# Antibody variants against a Duganella DUF2917 protein

The target is the DUF2917 domain-containing protein from Duganella: MKPQLISVQQGQAEYRLSENHPLRIAHAAGRRIECLDGTAWITAYNEKTDFVLRRGQSFEVPNDGLMLIEAVGASMVRVRLPAARPSRFRRAVGFLLRN

The starting antibody Fv, numbered sequentially along each chain: VH: QVQLVQSGAEVKKPGASVKVSCKGSGYDFEDYYMHWVRQAPGQRLEWIGEILPEDGDTKYNQKFKGRVTLTVDISASTAYMELSSLRSEDTAVYYCARARFFPRSPLGIWGQGTLVTVSS VL: DVVMTQSPLSLPVTPGEPASISCRSSQSLVHSNGKTRLNWYLQKPGQSPQLLIYGASNRHSGVPDRFSGSGSGTDFTLKISRVEAEDVGVYYCMQTLHTPYTFGQGTKVEIK

In silico complex, binder last:
Amino acid sequence: MKPQLISVQQGQAEYRLSENHPLRIAHAAGRRIECLDGTAWITAYNEKTDFVLRRGQSFEVPNDGLMLIEAVGASMVRVRLPAARPSRFRRAVGFLLRN
Amino acid sequence: QVQLVQSGAEVKKPGASVKVSCKGSGYDFEDYYMHWVRQAPGQRLEWIGEILPEDGDTKYNQKFKGRVTLTVDISASTAYMELSSLRSEDTAVYYCARARFFPRSPLGIWGQGTLVTVSS
Amino acid sequence: DVVMTQSPLSLPVTPGEPASISCRSSQSLVHSNGKTRLNWYLQKPGQSPQLLIYGASNRHSGVPDRFSGSGSGTDFTLKISRVEAEDVGVYYCMQTLHTPYTFGQGTKVEIK
């Protein structure tokens, strides 16, 4: 099942995820991924390891490359914009919401 | 539901080439590594190489470098392995296998295998 | 290339008995990030290999809990707590830390 957008509010989006159909995110350095339920398996461009988030854990996106978030079984995740702060490189909020 | 379905058995003469296909279904094809592994009769499994469909990046076992080419057709959700200058010792079952999008990830889903026989 | 050595190469068992398979690598399989890149596969007669264990000790989805993996560095063990008839086949260890990735010789498990 493709990632299902569950809610979009003020600088965040929540997705329901399943195996084999990762959520694709790019240009998202500095955003925070939170695992709300289940287990999320994250791979990010040019990172030498995978990341596993359990319920209640979070992860800061390390670069602007392609990142994939996939459930182990089923999962729900929240993708948050960074806290309001100056940045030398602006990031489009709309990129997160294309799917 | 996730399936890798390979092309059928091939019989080739020494010096020829073979191109084995591997069609993926039930998952987002471009987001997973595709590996190729072979098994000669009575021998251990032998890794040939990998390709990431998203950008076409490849990594080959040096044993096969110069004779093997890995490619993908994302629109057809199909990976290909071409092996040239075939020899009798290339007789083996050739497998495709899918891995997650991170380096050194395990080969979690395998195709049914394609027997390639090289004989004069 | 990293040499993977399995022991025993043939393992006849009686159903209900435990089984233990050893795998030794010629180099450490622990990445600098702490992850161990050692996997176990079962190839049942006439079938493709199937993943059992990844990262030395993690069961793949759907694998029964009678299968367990352990070890670190260069020495690894796959255990089957109670062998069942469907567990027959050839078991392979595989390393994915050093290119080219390499497999052990296989351990044939069969019912006596």
């Amino acid at each position: 099942m493709k990632p299902q957008l569950i809610s979009v509010q003020q600088g965040q989006a929540e997705y329901r995820l399943s195996e084999n159909h990762p959520l694709r995110i790019a240009h998202a350095a500095g955003r925070r991924i939170e695992c709300l339920d289940g287990t999320a398996w994250i791979t990010a461009y040019n990172e030498k390891t995978d990341f596993v988030l359990r319920r209640g854990q979070s992860f800061e996106v390390p670069n602007d490359g392609l990142m994939l978030i996939e459930a182990v079984g089923a999962s729900m995740v929240r993708v948050r914009l960074p806290a309001a702060r100056p940045s030398r490189f602006r990031r489009a909020v709309g990129f997160l919401l294309r799917n | 539901q996730v399936q890798l379905v390979q092309s059928g058995a091939e019989v080739k003469k020494p010096g020829a080439s073979v191109k084995v296909s591997c069609k993926g279904s039930g998952y987002d094809f471009e987001d997973y590594y595709m590996h190729w592994v072979r098994q000669a009769p009575g021998q251990r499994l032998e890794w040939i190489g990998e390709i990431l469909p998203e950008d076409g990046d490849t990594k080959y076992n040096q044993k096969f470098k110069g004779r093997v080419t890995l490619t993908v057709d994302i629109s057809a959700s199909t990976a290909y392995m071409e092996l040239s200058s075939l020899r009798s010792e290339d007789t083996a079952v050739y497998y495709c296998a899918r891995a997650r999008f991170f380096p050194r990830s395990p080969l979690g889903i395998w195709g049914q295998g394609t027997l390639v026989t090289v004989s004069s | 290339d990293v040499v993977m050595t399995q022991s025993p190469l043939s393992l006849p068992v009686t159903p209900g008995e435990p089984a233990s398979i050893s795998c030794r690598s010629s180099q450490s399989l622990v990445h600098s990030n702490g992850k161990t890149r050692l996997n176990w596969y079962l190839q049942k007669p006439g079938q493709s290999p199937q993943l059992l264990i990844y990262g030395a000790s993690n069961r793949h989805s759907g694998v029964p809990d009678r299968f367990s993996g352990s070890g670190s560095g260069t020495d690894f063990t796959l255990k089957i707590s109670r062998v069942e008839a469907e567990d027959v086949g050839v078991y392979y260890c595989m390393q994915t830390l050093h290119t080219p990735y390499t497999f052990g010789q296989g351990t044939k498990v069969e019912i006596k």

All structures and binding outcomes here are predicted by computation, not measured.

## 1. Heavy-chain R100->L, F101->W and F102->L

Do these CDR-H3 swaps make the antibody bind better? No, predicted binding is worse than for the starting design, which remains the reference, the best design so far.

In the reference, heavy-chain R100 forms a salt bridge with target E70 and rests against W41. The phenylalanines together cover target W41, T43, D50 and L68. The mutant cannot be placed reliably on the target, and no single swap can be blamed.

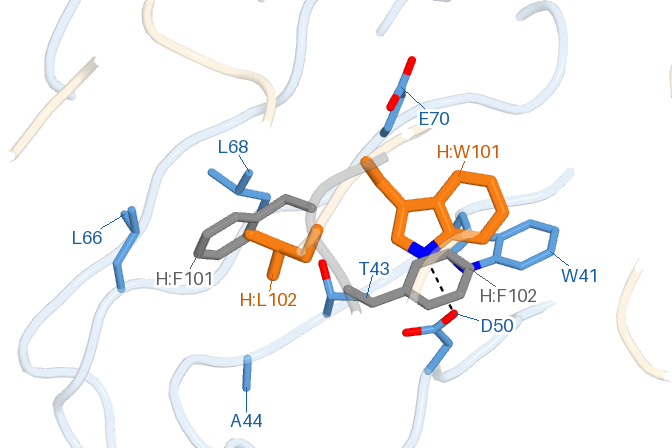
Heavy-chain F101->W and F102->L near target W41, T43, D50 and L68, with old side chains gray, new ones orange and target residues blue. The close-ups each come from a single predicted structure, whose polar contacts are dashed; the discussion ignores those that don't recur across predictions.

## 2. Heavy-chain Y32->H and P103->K, light-chain H31->E

Could these swaps cost the antibody some grip? Yes, the modelled grip loosens.

Heavy-chain Y32 in CDR-H1 hydrogen-bonds to target E70 and lies against N20 and P22. Heavy-chain P103 and light-chain H31 only graze target E47 and K48, respectively. A shorter histidine may fail to reach E70, but the mutant's position is uncertain and the other swaps could contribute.

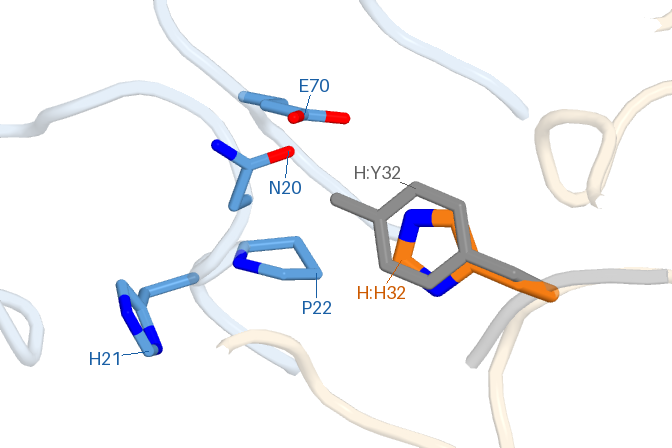
Heavy-chain Y32->H, overlaid on the reference pose, near target N20, P22 and E70.

## 3. Heavy-chain D28->Q

Is binding worse or better with D28->Q? Worse, the prediction says.

This CDR-H1 aspartate forms a salt bridge with target K2, a hydrogen bond with H21 and a backbone hydrogen bond with N20. Glutamine gives no dependable model of the complex. Being longer and uncharged, it probably fits this polar patch less well.

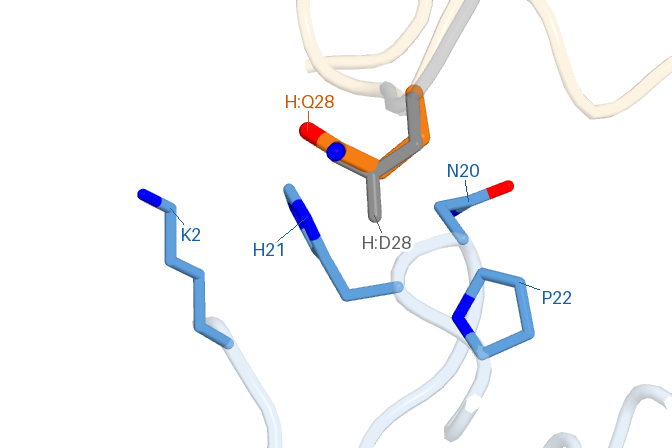
Heavy-chain D28->Q beside target K2, N20, H21 and P22.

## 4. Heavy-chain Y27->W, D28->G and R100->S

Can I order this mutant without worrying about losing binding? No, binding is expected to drop.

Heavy-chain Y27 leans on target N20, where tryptophan would add bulk. The other swaps remove the charges that pair with target K2 and E70. With the new arrangement unresolved, any of them could be responsible.

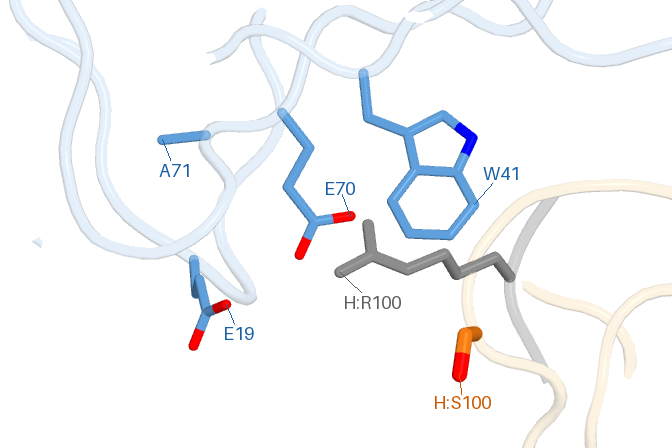
Heavy-chain R100->S, overlaid on the reference pose, near target W41 and E70.

## 5. Heavy-chain R100->F

Does R100->F alone improve binding? No, computed binding gets worse.

Phenylalanine could in principle stack on target W41, but it cannot replace arginine's salt bridge to E70. No trustworthy pose emerges, which suggests that a flat, nonpolar face is insufficient here.

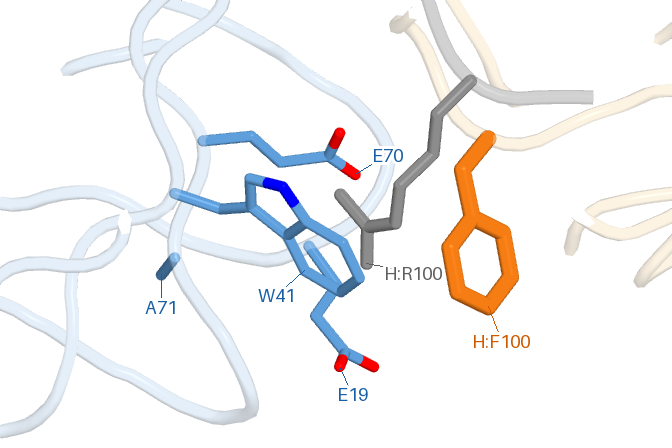
Heavy-chain R100->F, overlaid on the reference pose, near target W41 and E70.

## 6. Light-chain N33->L

Could N33->L weaken the hold on the target? Yes, the predicted hold weakens.

This CDR-L1 asparagine touches target T49 and hydrogen-bonds to it. Leucine is similar in size, but its side chain cannot make that bond. This is a plausible cause, although the mutant's own contacts are unclear.

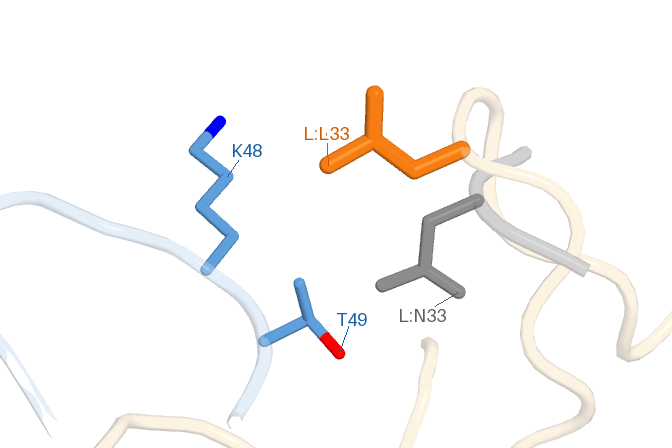
Light-chain N33->L beside target K48 and T49.

## 7. Heavy-chain E54->V

Is binding worse or better with E54->V? Neither; predicted binding is about the same, and the swap is not kept.

The CDR-H2 glutamate only brushes target R24 and L66, and valine does likewise. So slight a contact apparently leaves little to lose.

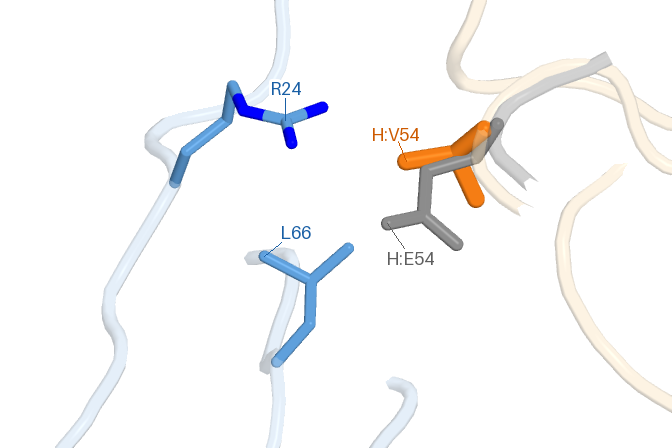
Heavy-chain E54->V near target R24 and L66.

## 8. Heavy-chain D28->Q and Y32->I, light-chain K35->N

Can I make these swaps without risking binding? No, binding is predicted to fall.

D28->Q is already unfavorable alone. Isoleucine also removes the hydroxyl available to target E70, and asparagine removes the charge that pairs light-chain K35 with target D50. The model gives no clear placement, and the separate costs are unknown.

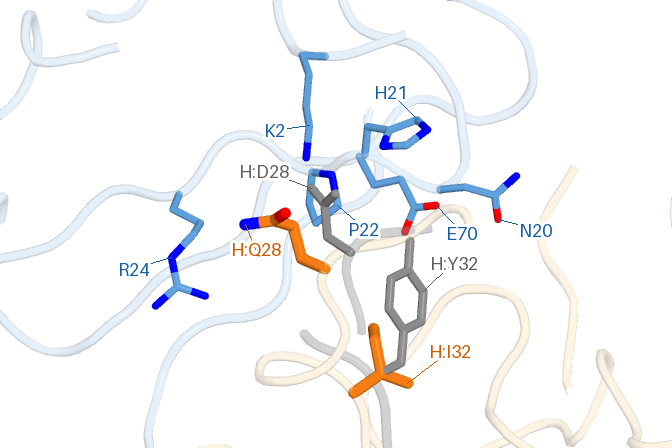
Heavy-chain Y32->I and D28->Q, overlaid on the reference pose, near target K2, N20, H21 and E70.

## 9. Heavy-chain D28->Y, M34->I and R100->Y

Does this combination bind the target better? No, modelled binding declines.

Neutral rings replace the salt-bridge partners of target K2 and E70. Heavy-chain M34 in CDR-H1 has no lasting contact with the target, so any effect there is probably indirect. The lost charges are the likelier explanation, though the complex is too uncertain to confirm it.

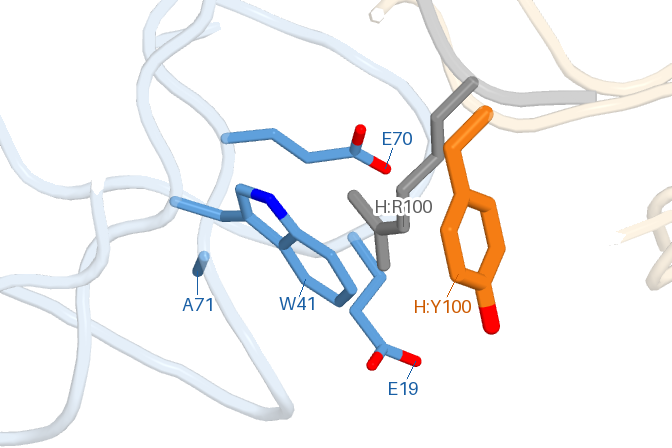
Heavy-chain R100->Y, overlaid on the reference pose, near target W41 and E70.

## 10. Heavy-chain D28->F

Could D28->F cost some grip? Yes, the computed grip loosens.

Phenylalanine offers neither a charge for target K2 nor a polar group for H21, and the mutant finds no convincing fit. Together with the glutamine result, this suggests a preference for a short, acidic side chain.

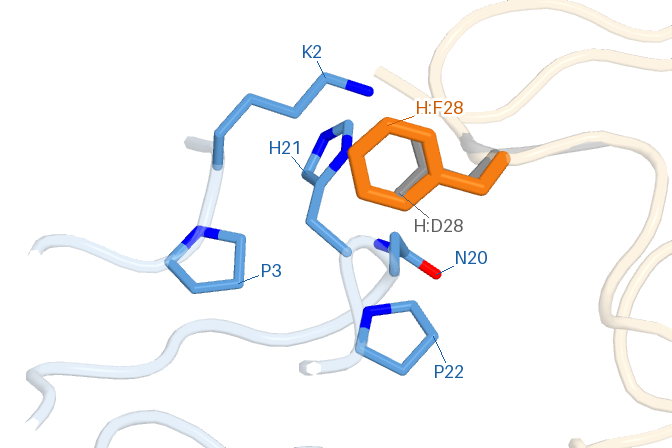
Heavy-chain D28->F, overlaid on the reference pose, near target K2, N20 and H21.

## 11. Heavy-chain R100->V

Is binding worse or better with R100->V? It is predicted to be worse.

Valine lacks both arginine's long surface for target W41 and its charge for E70, and its placement is unresolved. Since small and large hydrophobic residues both lose ground here, the missing charge is a likely common cause.

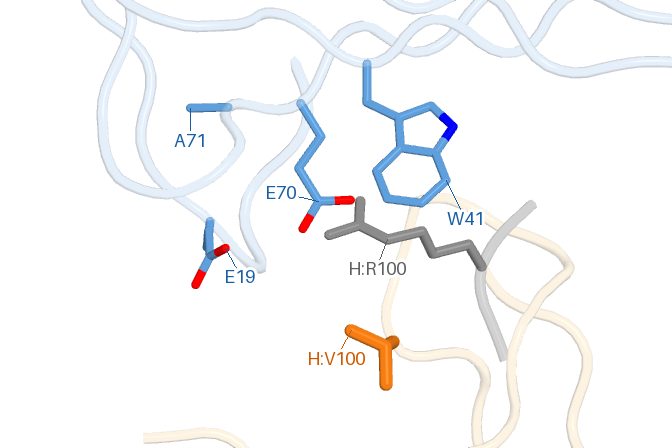
Heavy-chain R100->V, overlaid on the reference pose, near target W41 and E70.

## 12. Heavy-chain R104->S

Can I order R104->S without worrying about losing binding? Yes, binding is expected to improve, and this mutant becomes the reference.

Neither arginine nor serine holds a steady target contact at this CDR-H3 position. The gains appear at target Y45, which now touches heavy-chain L52 and F101 and hydrogen-bonds to heavy-chain D55. Removing a bulky, charged side chain may let the surrounding loops settle closer.

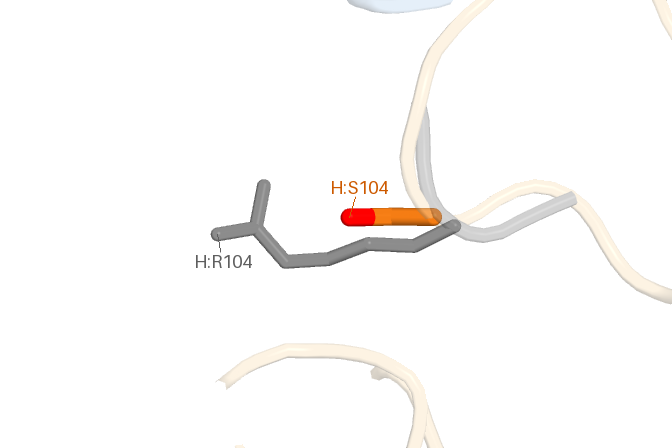
Heavy-chain R104->S, with no target residue close enough to draw.

## 13. Heavy-chain P103->G

Does P103->G make the antibody bind better? No, predicted binding is far worse than for the new reference.

Heavy-chain P103 now sits against target K48. Glycine removes the ring and frees the backbone, and the antibody no longer docks convincingly. With its present neighbors, the proline may help hold CDR-H3 in shape.

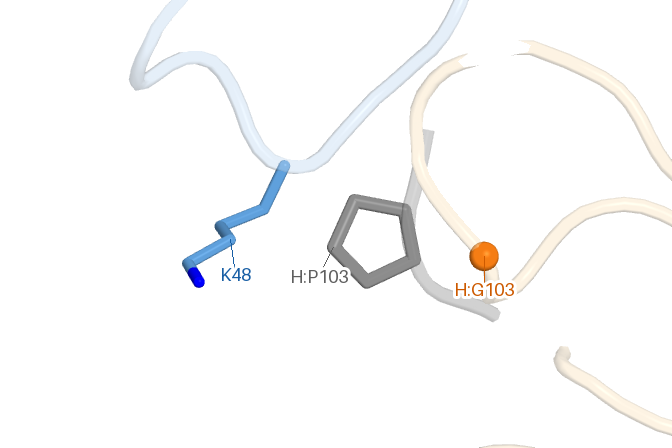
Heavy-chain P103->G beside target K48.

## 14. Heavy-chain F102->N

Could F102->N loosen the grip? No, the modelled grip stays about as before, and the reference keeps F102.

Phenylalanine lies against target T43, T49 and D50. Asparagine instead touches K48 and T49 and hydrogen-bonds to D50 and the K48 backbone. Heavy-chain S104 also bonds to that backbone, while heavy-chain R100 and F101 gain packing against target E70 and A44, respectively.

Meanwhile, heavy-chain L52 and D55 let go of target Y45, and heavy-chain E54 leaves target L66. Gains and losses appear to cancel.

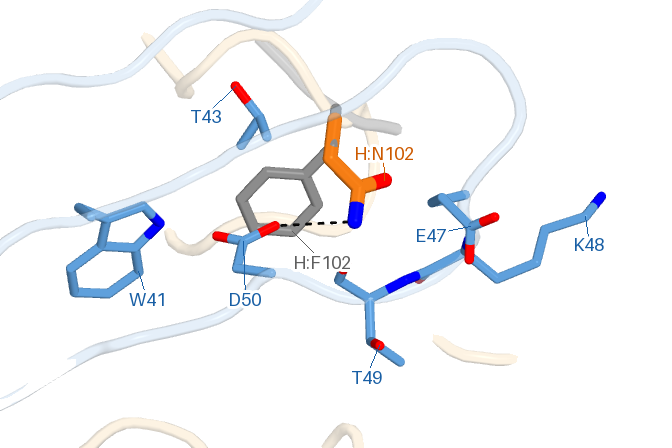
Heavy-chain F102->N among target T43, K48, T49 and D50.

## 15. Heavy-chain R98->E

Is binding worse or better with R98->E? Far worse, by prediction.

At the base of CDR-H3, R98 hydrogen-bonds to target N20. Glutamate is shorter and oppositely charged, so it may break that bond and disturb the loop's support. Without a reliable pose, these effects cannot be separated.

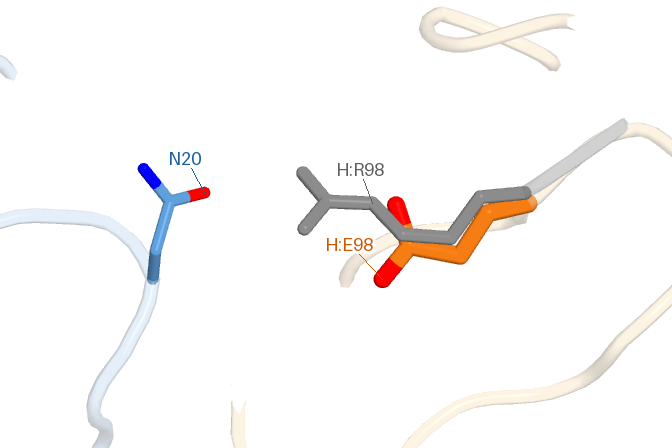
Heavy-chain R98->E, overlaid on the reference pose, near target N20.

## 16. Heavy-chain F101->V

Can I make F101->V and count on keeping binding? No, binding is expected to drop sharply.

The ring spans target T43, Y45, L66 and L68, a largely hydrophobic patch. Valine is also nonpolar but probably too small to cover it, and the mutant has no well-defined bound position.

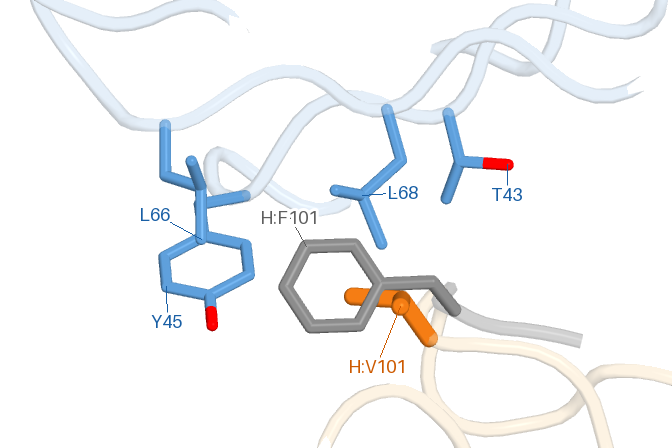
Heavy-chain F101->V facing target T43, Y45, L66 and L68.

## 17. Heavy-chain F102->G and P103->G, light-chain R37->L

Do these swaps make the antibody bind better? Yes, predicted binding rises greatly, and this mutant becomes the reference.

Heavy-chain G102 gives up phenylalanine's packing against target T43, T49 and D50 and only skims the surface. Heavy-chain G103 trades proline's contact with target K48 for a backbone hydrogen bond with E47. In CDR-L1, light-chain L37 nestles against target K48 and T49, replacing arginine's hydrogen bond to T49 and salt bridge to D50.

Heavy-chain S104 gains a backbone-to-backbone bond with target K48. As with F102->N, packing is gained at target E70 and A44, while CDR-H2 contacts with Y45 and L66 are lost.

The flexible glycines may let CDR-H3 lie along the target loop's backbone, with leucine making room beside it. No swap can take the credit alone, and the poor result for P103->G by itself shows how much its effect depends on the accompanying changes.

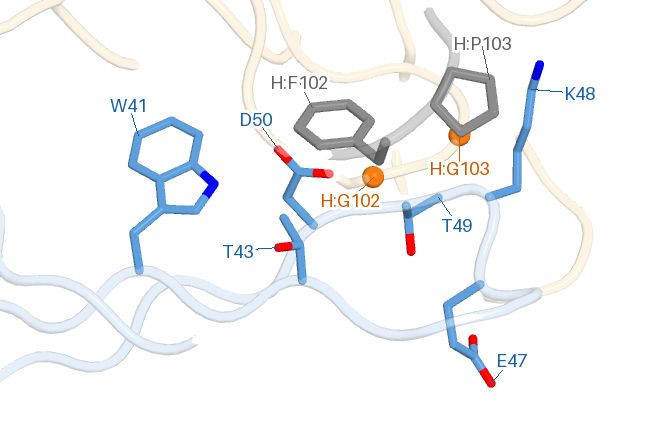
Heavy-chain F102->G and P103->G near target T43, E47, K48, T49 and D50.

## What this target wants from a binder

Mutant 17 is the best of the series, with far better predicted binding than the start. It carries heavy-chain F102->G, P103->G and R104->S, plus light-chain R37->L.

Its sequence: VH: QVQLVQSGAEVKKPGASVKVSCKGSGYDFEDYYMHWVRQAPGQRLEWIGEILPEDGDTKYNQKFKGRVTLTVDISASTAYMELSSLRSEDTAVYYCARARFGGSSPLGIWGQGTLVTVSS VL: DVVMTQSPLSLPVTPGEPASISCRSSQSLVHSNGKTLLNWYLQKPGQSPQLLIYGASNRHSGVPDRFSGSGSGTDFTLKISRVEAEDVGVYYCMQTLHTPYTFGQGTKVEIK

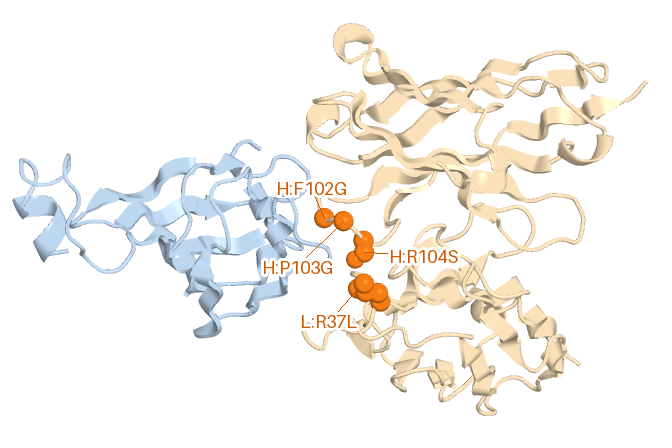
The whole final complex, with the target pale blue, the antibody pale orange and side chains that differ from the start as orange spheres.

The predictions favor keeping several heavy-chain anchors: a short, acidic D28 by target N20 and H21, R98 bonding to target N20, a long, positive R100 across target W41 and E70, and a large, aromatic F101 on the patch around target L68. Light-chain N33 appears to need its polar side chain for target T49. Heavy-chain D31 and Y32 also bond to target R24 and E70, respectively, though neither is tested alone.

Along the target's E47 to D50 loop, the predictions favor small residues at heavy-chain 102 to 104, which allow backbone hydrogen bonds, combined with leucine at light-chain 37. They argue against neutralizing or reversing the charged anchors, shrinking heavy-chain F101, making light-chain N33 hydrophobic, or introducing heavy-chain G103 without its companion swaps.